The binder covers a surface of the target, an SseB protein N-terminal domain-containing protein from a marine sediment metagenome, that is built mainly from β-strands and their connecting loops. Aromatic and aliphatic side chains lie across it, with acidic residues at its margins. The binder is a helical miniprotein of 81 residues.

Target sequence: MFSDAPELSKEDKINILSGFLPDPKHLLTITPATGFYAKFKDKQEKEVYIPLVAWAFLKNGDMYPLLYKHDNRSHFIAFAIDGFMAIVHVDDLPDEEEEEEYKTK

Starting binder: ESRALRAVKRIARKFERLARENPKDARLFRDIAEVLRQKIRNFGNQPEALLRHAMIFFEFMGGKKMERLKKEALEELAAAQ

Predicted structure:
């Protein structure tokens, strides 16, 4: 069943590199990622944490963390965004006295 | 059962145990175990894919509480190759 997944097209591969999911026929499931954040470092070397909304599991075995970008009103693959460093769980975030306060407001 | 599947199952059970033993961090550890259980459900009969995705997941994981635990998980996964 999973071995029947069609190959990603050239367009699908370009979309993934740009942070977009491929054609829906490649999706196996999307599951909640509540509690996980994508960690980024901006050009000023400041750390930013953006909550994930879901994990996208592809039929070919790939897994992509998704976040929602309010300024684009769209979902993006977290590791395709400039400055991506890691996935961090909410209970492992830095405490409130660190730089996060002035970044997140 | 493949070595990859046994390794990922063992790691998932380790995180479930850590959740029971560490109430302060129980949510962290249960959420990690759930991600691993999802990989087992999706790729349990594809040992290479299962192993690759578990290793990638732990490579992406950051945070001070996860530093030692991800290294231990990656070592177990590498040994299952």
């Amino acid at each position: 069943m999973f071995s029947d997944a069609p190959e990603l097209s050239k367009e699908d591969k370009i979309n993934i590199l740009s942070g977009f999911l491929p054609d829906p026929k490649h999706l196996l499931t999307i599951t909640p990622a509540t509690g996980f954040y994508a960690k980024f470092k901006d050009k000023q070397e400041k750390e930013v944490y953006i909550p994930l909304v879901a994990w996208a599991f592809l039929k070919n075995g790939d897994m992509y963390p998704l976040l929602y970008k309010h300024d684009n009103r769209s979902h993006f693959i977290a590791f395709a965004i400039d400055g991506f460093m890691a996935i961090v769980h909410v209970d492992d975030l830095p405490d409130e006295e660190e730089e996060e306060e002035y970044k997140t407001k | 059962e493949s070595r990859a599947l046994r390794a990922v199952k063992r790691i998932a059970r380790k995180f479930e145990r850590l959740a029971r033993e560490n109430p302060k961090d129980a949510r962290l550890f249960r959420d990690i175990a759930e991600v691993l259980r999802q990989k087992i459900r999706n790729f349990g009969n594809q040992p290479e894919a299962l192993l690759r995705h578990a290793m990638i997941f732990f490579e992406f994981m950051g945070g001070k509480k996860m530093e030692r635990l991800k290294k231990e998980a990656l070592e177990e996964l590498a040994a299952a190759q």

All structures here are predicted, and every verdict on binding comes from scoring those models, not from measurement.

At the start, binder helix 2 lies across the strands, and helix 3 runs beside it. The following loop and the beginning of helix 4 form backbone hydrogen bonds with target Ile87 and Asp92. Each variant is made from, and compared with, the best design so far, called the template. Substitutions always refer to the binder.

## Variant 1: D31L and M66I

Binder Asp31 rests against target Phe36 and His89 and hydrogen-bonds to the histidine, while Met66 bonds through its backbone to target Asp92. The pair is predicted to weaken binding severely, and the starting design remains the template. No reliable pose emerges. Leucine cannot make the side-chain bond to His89, a plausible cause, though M66I may contribute.

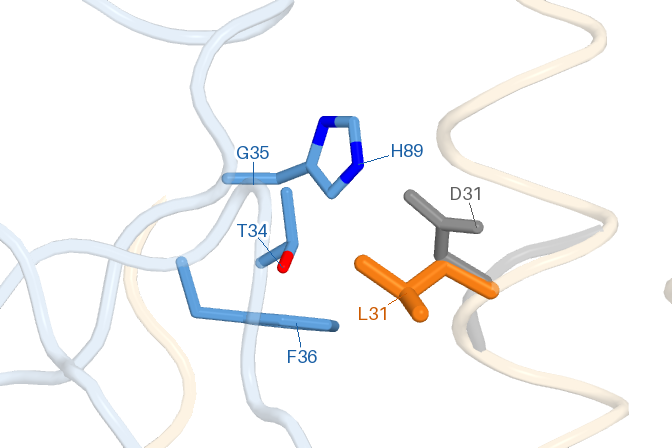
D31L, overlaid on the earlier design's pose near target Phe36 and His89, with the old side chain gray, the new one orange and target residues blue. Here and below, any dashes link polar atoms that lie close in one sampled model; the discussion ignores those that don't recur across predictions.

## Variant 2: F60N

Phe60, in binder helix 3, touches target Phe79 and Phe84 and shares a backbone hydrogen bond with target Ile87. Asparagine here is predicted to improve binding and enters the template. It keeps the Phe79 contact and the backbone bond but leaves Phe84. A compact, neutral polar side chain may fit more easily beside this backbone pairing than a large ring.

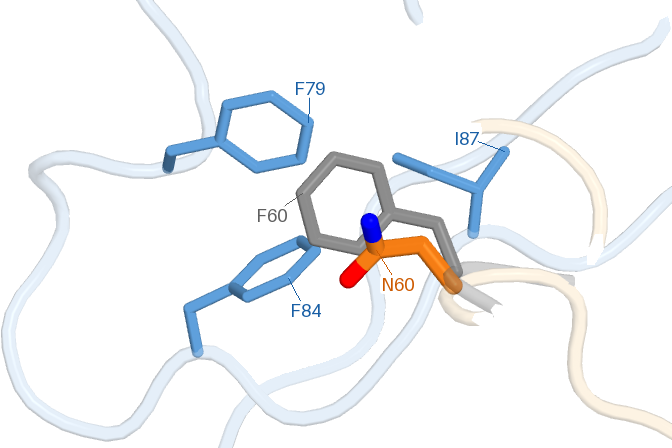
F60N with target Phe79, Phe84 and Ile87.

## Variant 3: Q38A and A49F

Gln38, in binder helix 2, contacts and hydrogen-bonds to target Thr31. Ala49, in helix 3, only grazes target Asn60 and Gly61. This variant underperforms in silico and is dropped. Phe49 now lies against both loop residues, but Ala38 makes no consistent contact. The lost glutamine interactions may outweigh the gain, or the ring may itself be unfavorable.

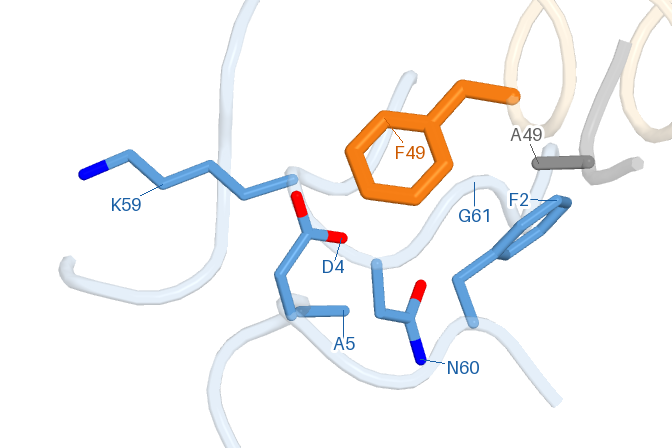
A49F beside target Lys59, Asn60 and Gly61.

## Variant 4: K39I

Lys39, in binder helix 2, leans on target Met63. Isoleucine is predicted to strengthen binding, so the template takes it up. The Met63 contact persists, and binder Phe43 joins it. Binder Ala49 and Ile56 gain contacts with target Gly61 and Phe79 respectively, while His53 stops resting on Gly61. An uncharged, hydrophobic partner probably suits the methionine better than lysine does.

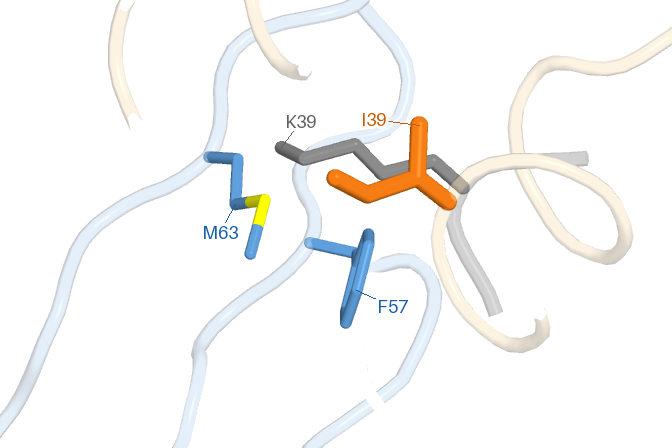
K39I with target Phe57 and Met63.

## Variant 5: N60D

Binder Asn60 touches target Phe79 and pairs its backbone with target Ile87. Aspartate is inferior by the score, and asparagine stays. The backbone bond survives, but the side chain meets Phe84 instead of Phe79, and binder Ile56 also loses Phe79. Since the two residues are similar in shape, the likely cost is a negative charge among nonpolar groups.

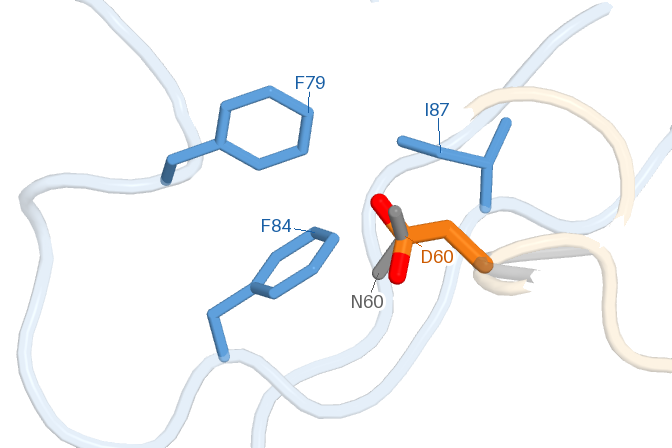
N60D among target Phe79, Phe84 and Ile87.

## Variant 6: N60I

The same Asn60, next to target Phe79, now becomes isoleucine. The substitution is predicted to impair binding and is not kept. Ile60 touches target Phe79 and Ile87 and retains the backbone bond, yet binder Ile56 again loses Phe79. With phenylalanine also ranking below asparagine, hydrophobicity alone seems insufficient here; bulk or branching may disturb the local fit.

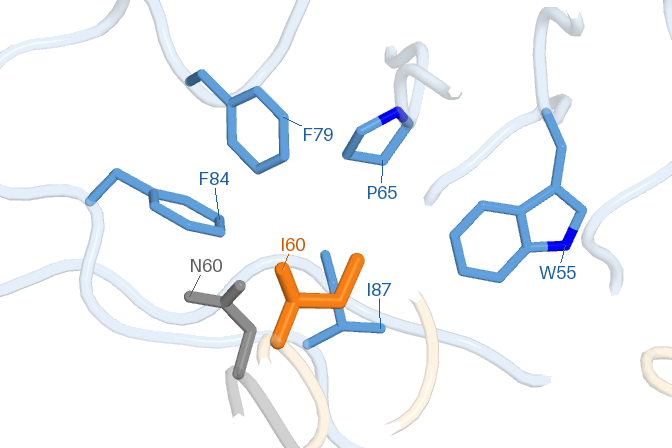
N60I with target Trp55, Phe79, Phe84 and Ile87.

## Variant 7: R27Q and I56K

Arg27, in binder helix 2, forms a salt bridge with target Asp91, and Ile56, in helix 3, contacts target Phe79. The variant underperforms by a wide margin in silico, leaving the template unchanged. Gln27 only brushes target His89 and Asp91, and Lys56 finds no stable partner. Contacts also shift around target Gly61 and Met63. Weakening two separate regions together may explain the drop, but neither substitution is isolated.

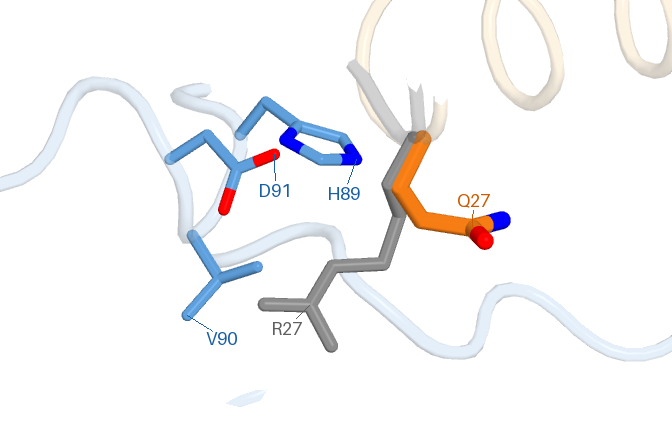
R27Q near target His89, Val90 and Asp91.

## Variant 8: Q38E and F57W

In this template, binder Gln38 touches target Thr31 and Phe57, while the binder's own Phe57 meets target Phe36 and Trp55. Together the substitutions are predicted to weaken binding, and both are discarded. Each new residue keeps the old partners, but helix 3 loses interactions with target Gly61, Met63 and Phe79. The larger tryptophan might displace that helix, or the glutamate's charge might be unwelcome.

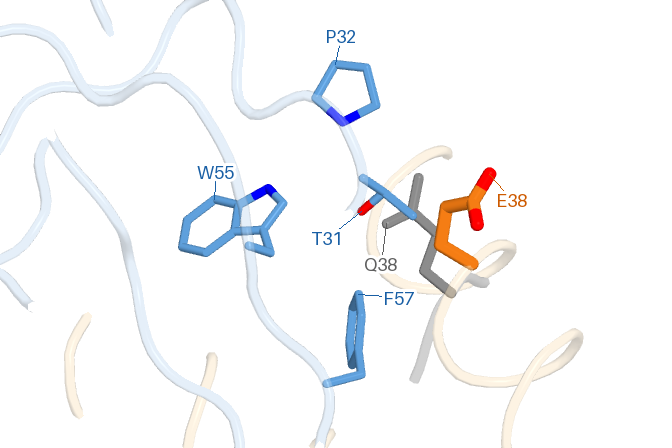
Q38E with target Thr31, Trp55 and Phe57.

## Variant 9: I32M and Q38Y

Binder Ile32 sits against target Phe36, and Gln38 against target Thr31 and Phe57. By the score this pair is inferior, so the template holds. Both positions retain their partners, while neighboring contacts rearrange: some are gained, but binder His53 loses its hydrogen bond to the target Met63 backbone. Larger side chains may shift the helices, though the contacts identify no single cause.

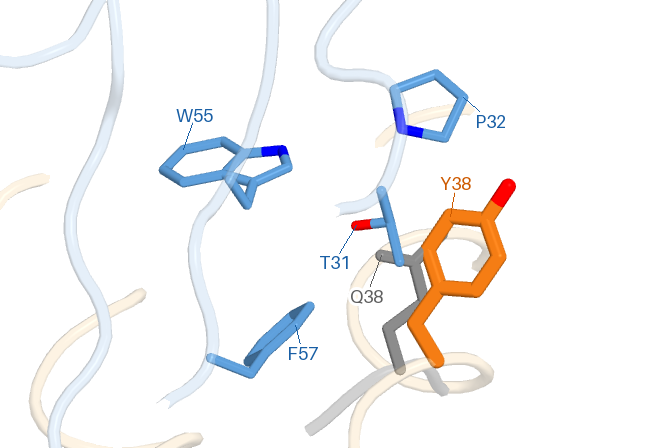
Q38Y with target Thr31, Trp55 and Phe57.

## Variant 10: F57M

Binder Phe57, in helix 3, contacts target Phe36 and Trp55. Methionine leaves predicted binding about the same and is not adopted. It has no lasting target contact, and binder Met61 loses target Ile87. The contacts do not explain why these losses cost so little.

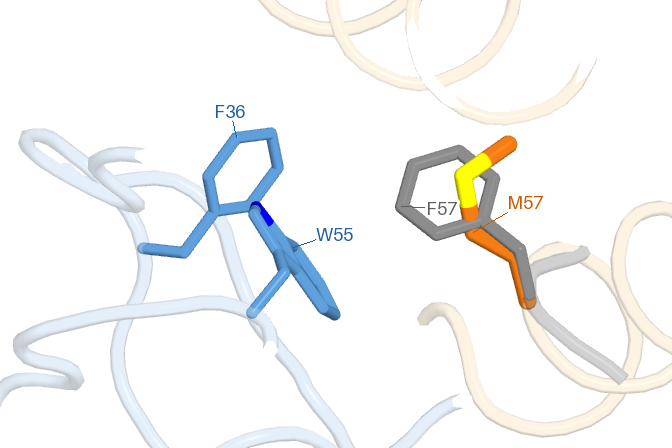
F57M beside target Phe36 and Trp55.

## Variant 11: K64R

Lys64, early in binder helix 4, hydrogen-bonds to target Asp92 through its backbone. Arginine performs similarly in silico, and lysine remains. The bond is preserved, as expected for an interaction that does not use the side chain.

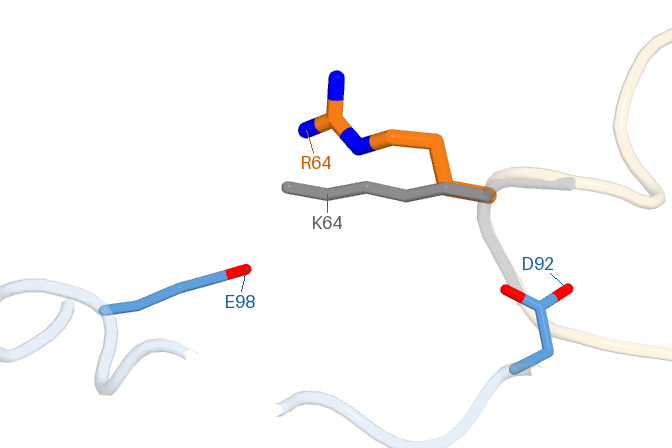
K64R with target Asp92 and Glu98.

## Variant 12: D31L and G62H

Binder Asp31 contacts target Phe36 and bonds to His89, and Gly62, in the binder's loop, pairs its backbone with target Ile87. A large impairment of binding is predicted, and the variant is set aside. Again there is no trustworthy pose. Recurrence casts suspicion on Leu31, but a histidine could also obstruct the close backbone approach that glycine allows.

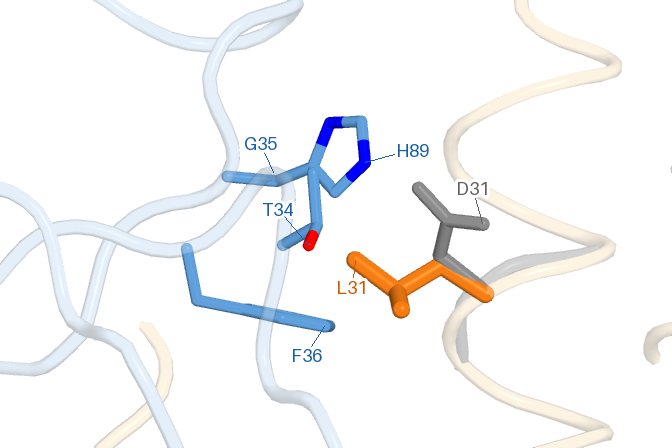
D31L, overlaid on the earlier design's pose, with target Thr34, Gly35, Phe36 and His89.

## Variant 13: A49H

Binder Ala49 touches target Gly61. Histidine is roughly equal by the score, so the template keeps alanine. The larger residue reaches only the same glycine, suggesting that this peripheral site has spare room but offers little reward for filling it.

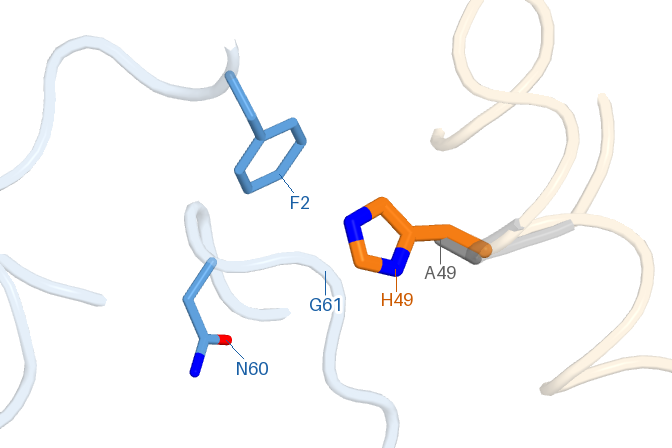
A49H near target Phe2, Asn60 and Gly61.

## Variant 14: H53Q and I56K

Binder His53 hydrogen-bonds to the backbones of target Gly61 and Met63 and rests against Asp62 and Met63. Ile56, one helical turn away, touches target Phe79. The pair outperforms the template in silico and replaces it.

Gln53 preserves the histidine's interactions. Lys56 keeps Phe79 and adds a hydrogen bond to the Met63 backbone, although binder Phe43 loses its Met63 contact. Lysine can lay its carbon chain against a ring while its amine reaches a carbonyl. It made neither contact in variant 7, so its value probably depends on context, and credit belongs to the pair.

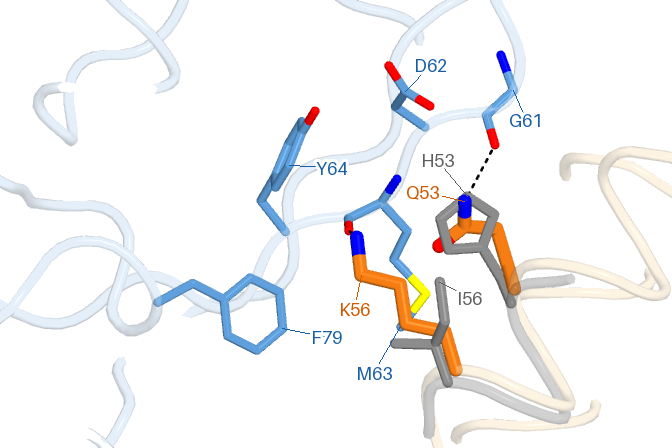
H53Q and I56K with target Gly61, Asp62, Met63, Tyr64 and Phe79.

## Variant 15: R27K

Binder Arg27 makes the salt bridge to target Asp91. With lysine, predicted binding hardly changes, and arginine is retained. Lys27 lies against target His89 and the bridge disappears. That bridge therefore seems dispensable, at least while the position stays positively charged.

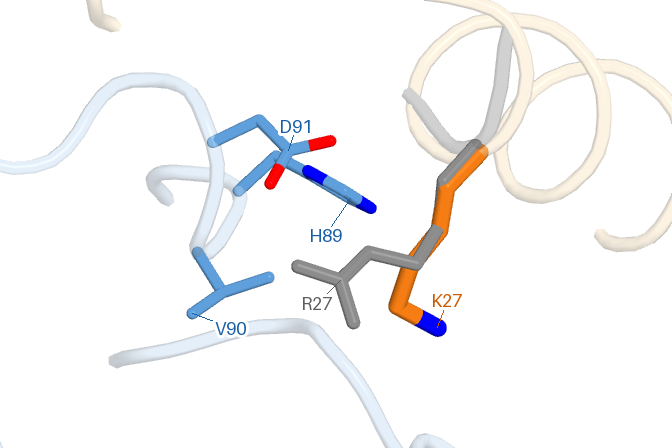
R27K with target His89, Val90 and Asp91.

## Variant 16: D31N and K64E

Binder Asp31 touches target Phe36 and bonds to His89, while the Lys64 backbone bonds to target Asp92. The variant is on a par with the template in silico and is not carried forward. All these interactions survive. Position 31 apparently needs hydrogen-bonding ability more than charge, and position 64 tolerates even a charge reversal in this pairing.

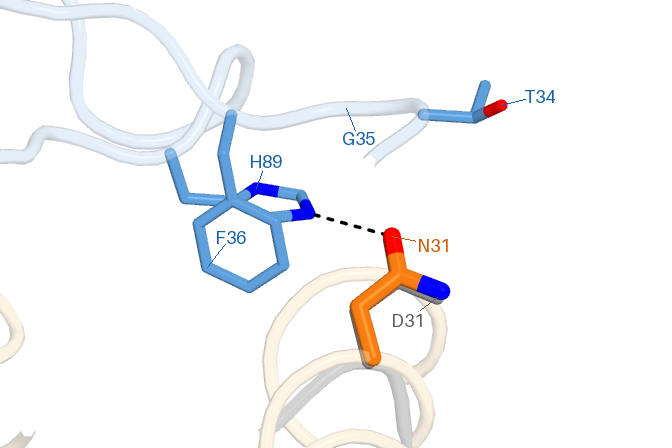
D31N with target Thr34, Gly35, Phe36 and His89.

## Variant 17: K65Y

Lys65, in binder helix 4, bonds to the backbone of target Asp91, lies against Asp92 and bonds to it through its own backbone. Tyrosine is predicted neither to strengthen nor to weaken binding appreciably, and lysine stays. Only the backbone bond to Asp92 remains, which suggests that the side-chain contacts add little.

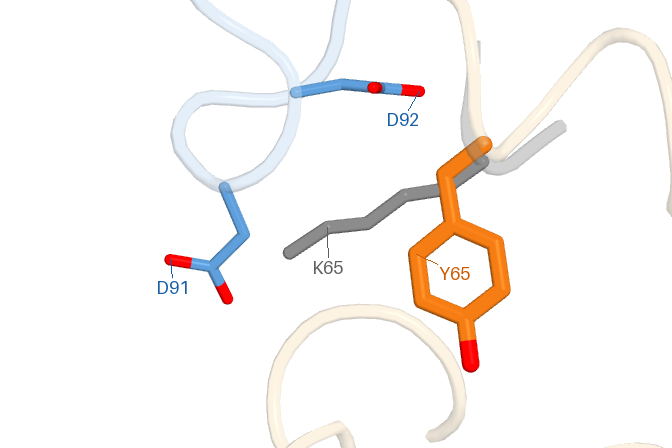
K65Y beside target Asp91 and Asp92.

## Variant 18: L28I and Q53G

Binder Leu28 contacts target His89, and Gln53 bonds to the backbones of target Gly61 and Met63 while touching Asp62 and Met63. These substitutions are predicted to impair binding and are not kept. Ile28 retains His89 and adds Asp91, but Gly53 has only a backbone bond to Gly61, and nearby contacts reshuffle. Losing the glutamine side chain is the likelier cause, especially as glycine also tends to destabilize helices, though L28I is not tested alone.

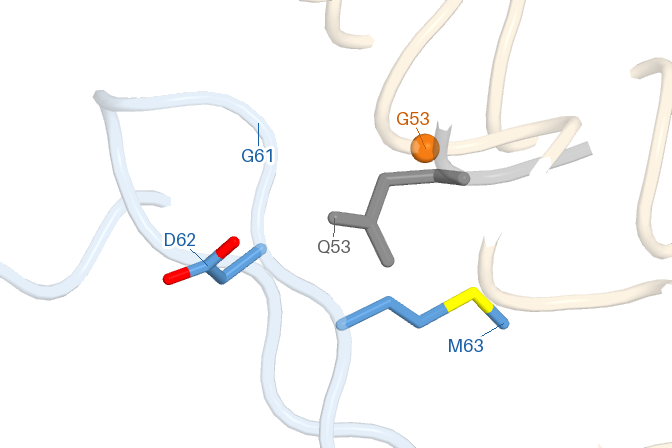
Q53G with target Gly61, Asp62 and Met63.

## The final design

The best design overall is variant 14, which carries K39I, H53Q, I56K and F60N. It is far superior to the starting binder by the score, and its interface is modelled with confidence.

Final binder: ESRALRAVKRIARKFERLARENPKDARLFRDIAEVLRQIIRNFGNQPEALLRQAMKFFENMGGKKMERLKKEALEELAAAQ

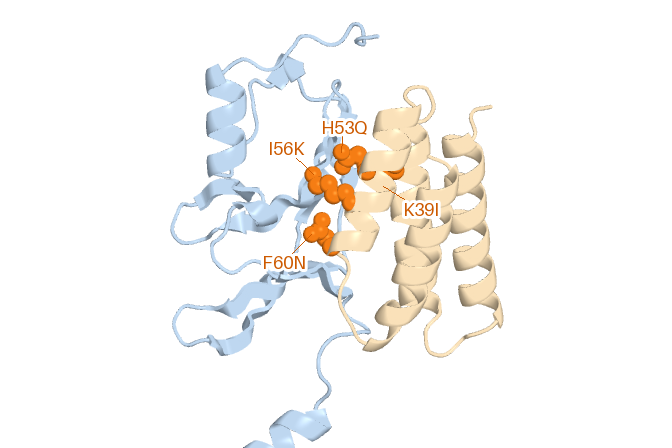
The final complex, with the target pale blue, the binder pale orange and the side chains that differ from the start as orange spheres.

## What this target wants

The predictions favor hydrophobic cover for the target's nonpolar strand residues. Binder Ile32 and Val35 lie over target Phe36, with Val35 also reaching Trp55. Binder Phe43 meets target Phe57, and isoleucine is preferred to lysine at binder position 39, against target Met63.

Around this patch, the models favor hydrogen-bonding side chains: aspartate or asparagine at binder position 31 for target His89, and Gln53 with Lys56 for the target backbone at Gly61 and Met63. Binder position 60, beside target Phe79, does best with compact, neutral asparagine. Backbone bonds from binder positions 60 and 62 to target Ile87, and from 64 through 66 to Asp92, complete the interface. Binder positions 49, 64 and 65 appear fairly permissive.

The predictions disfavor phenylalanine, isoleucine and aspartate at position 60. They also caution against leucine at 31, glycine at 53, replacing Gln38 or Gly62, and combining R27Q with I56K, although each of these warnings rests on paired substitutions.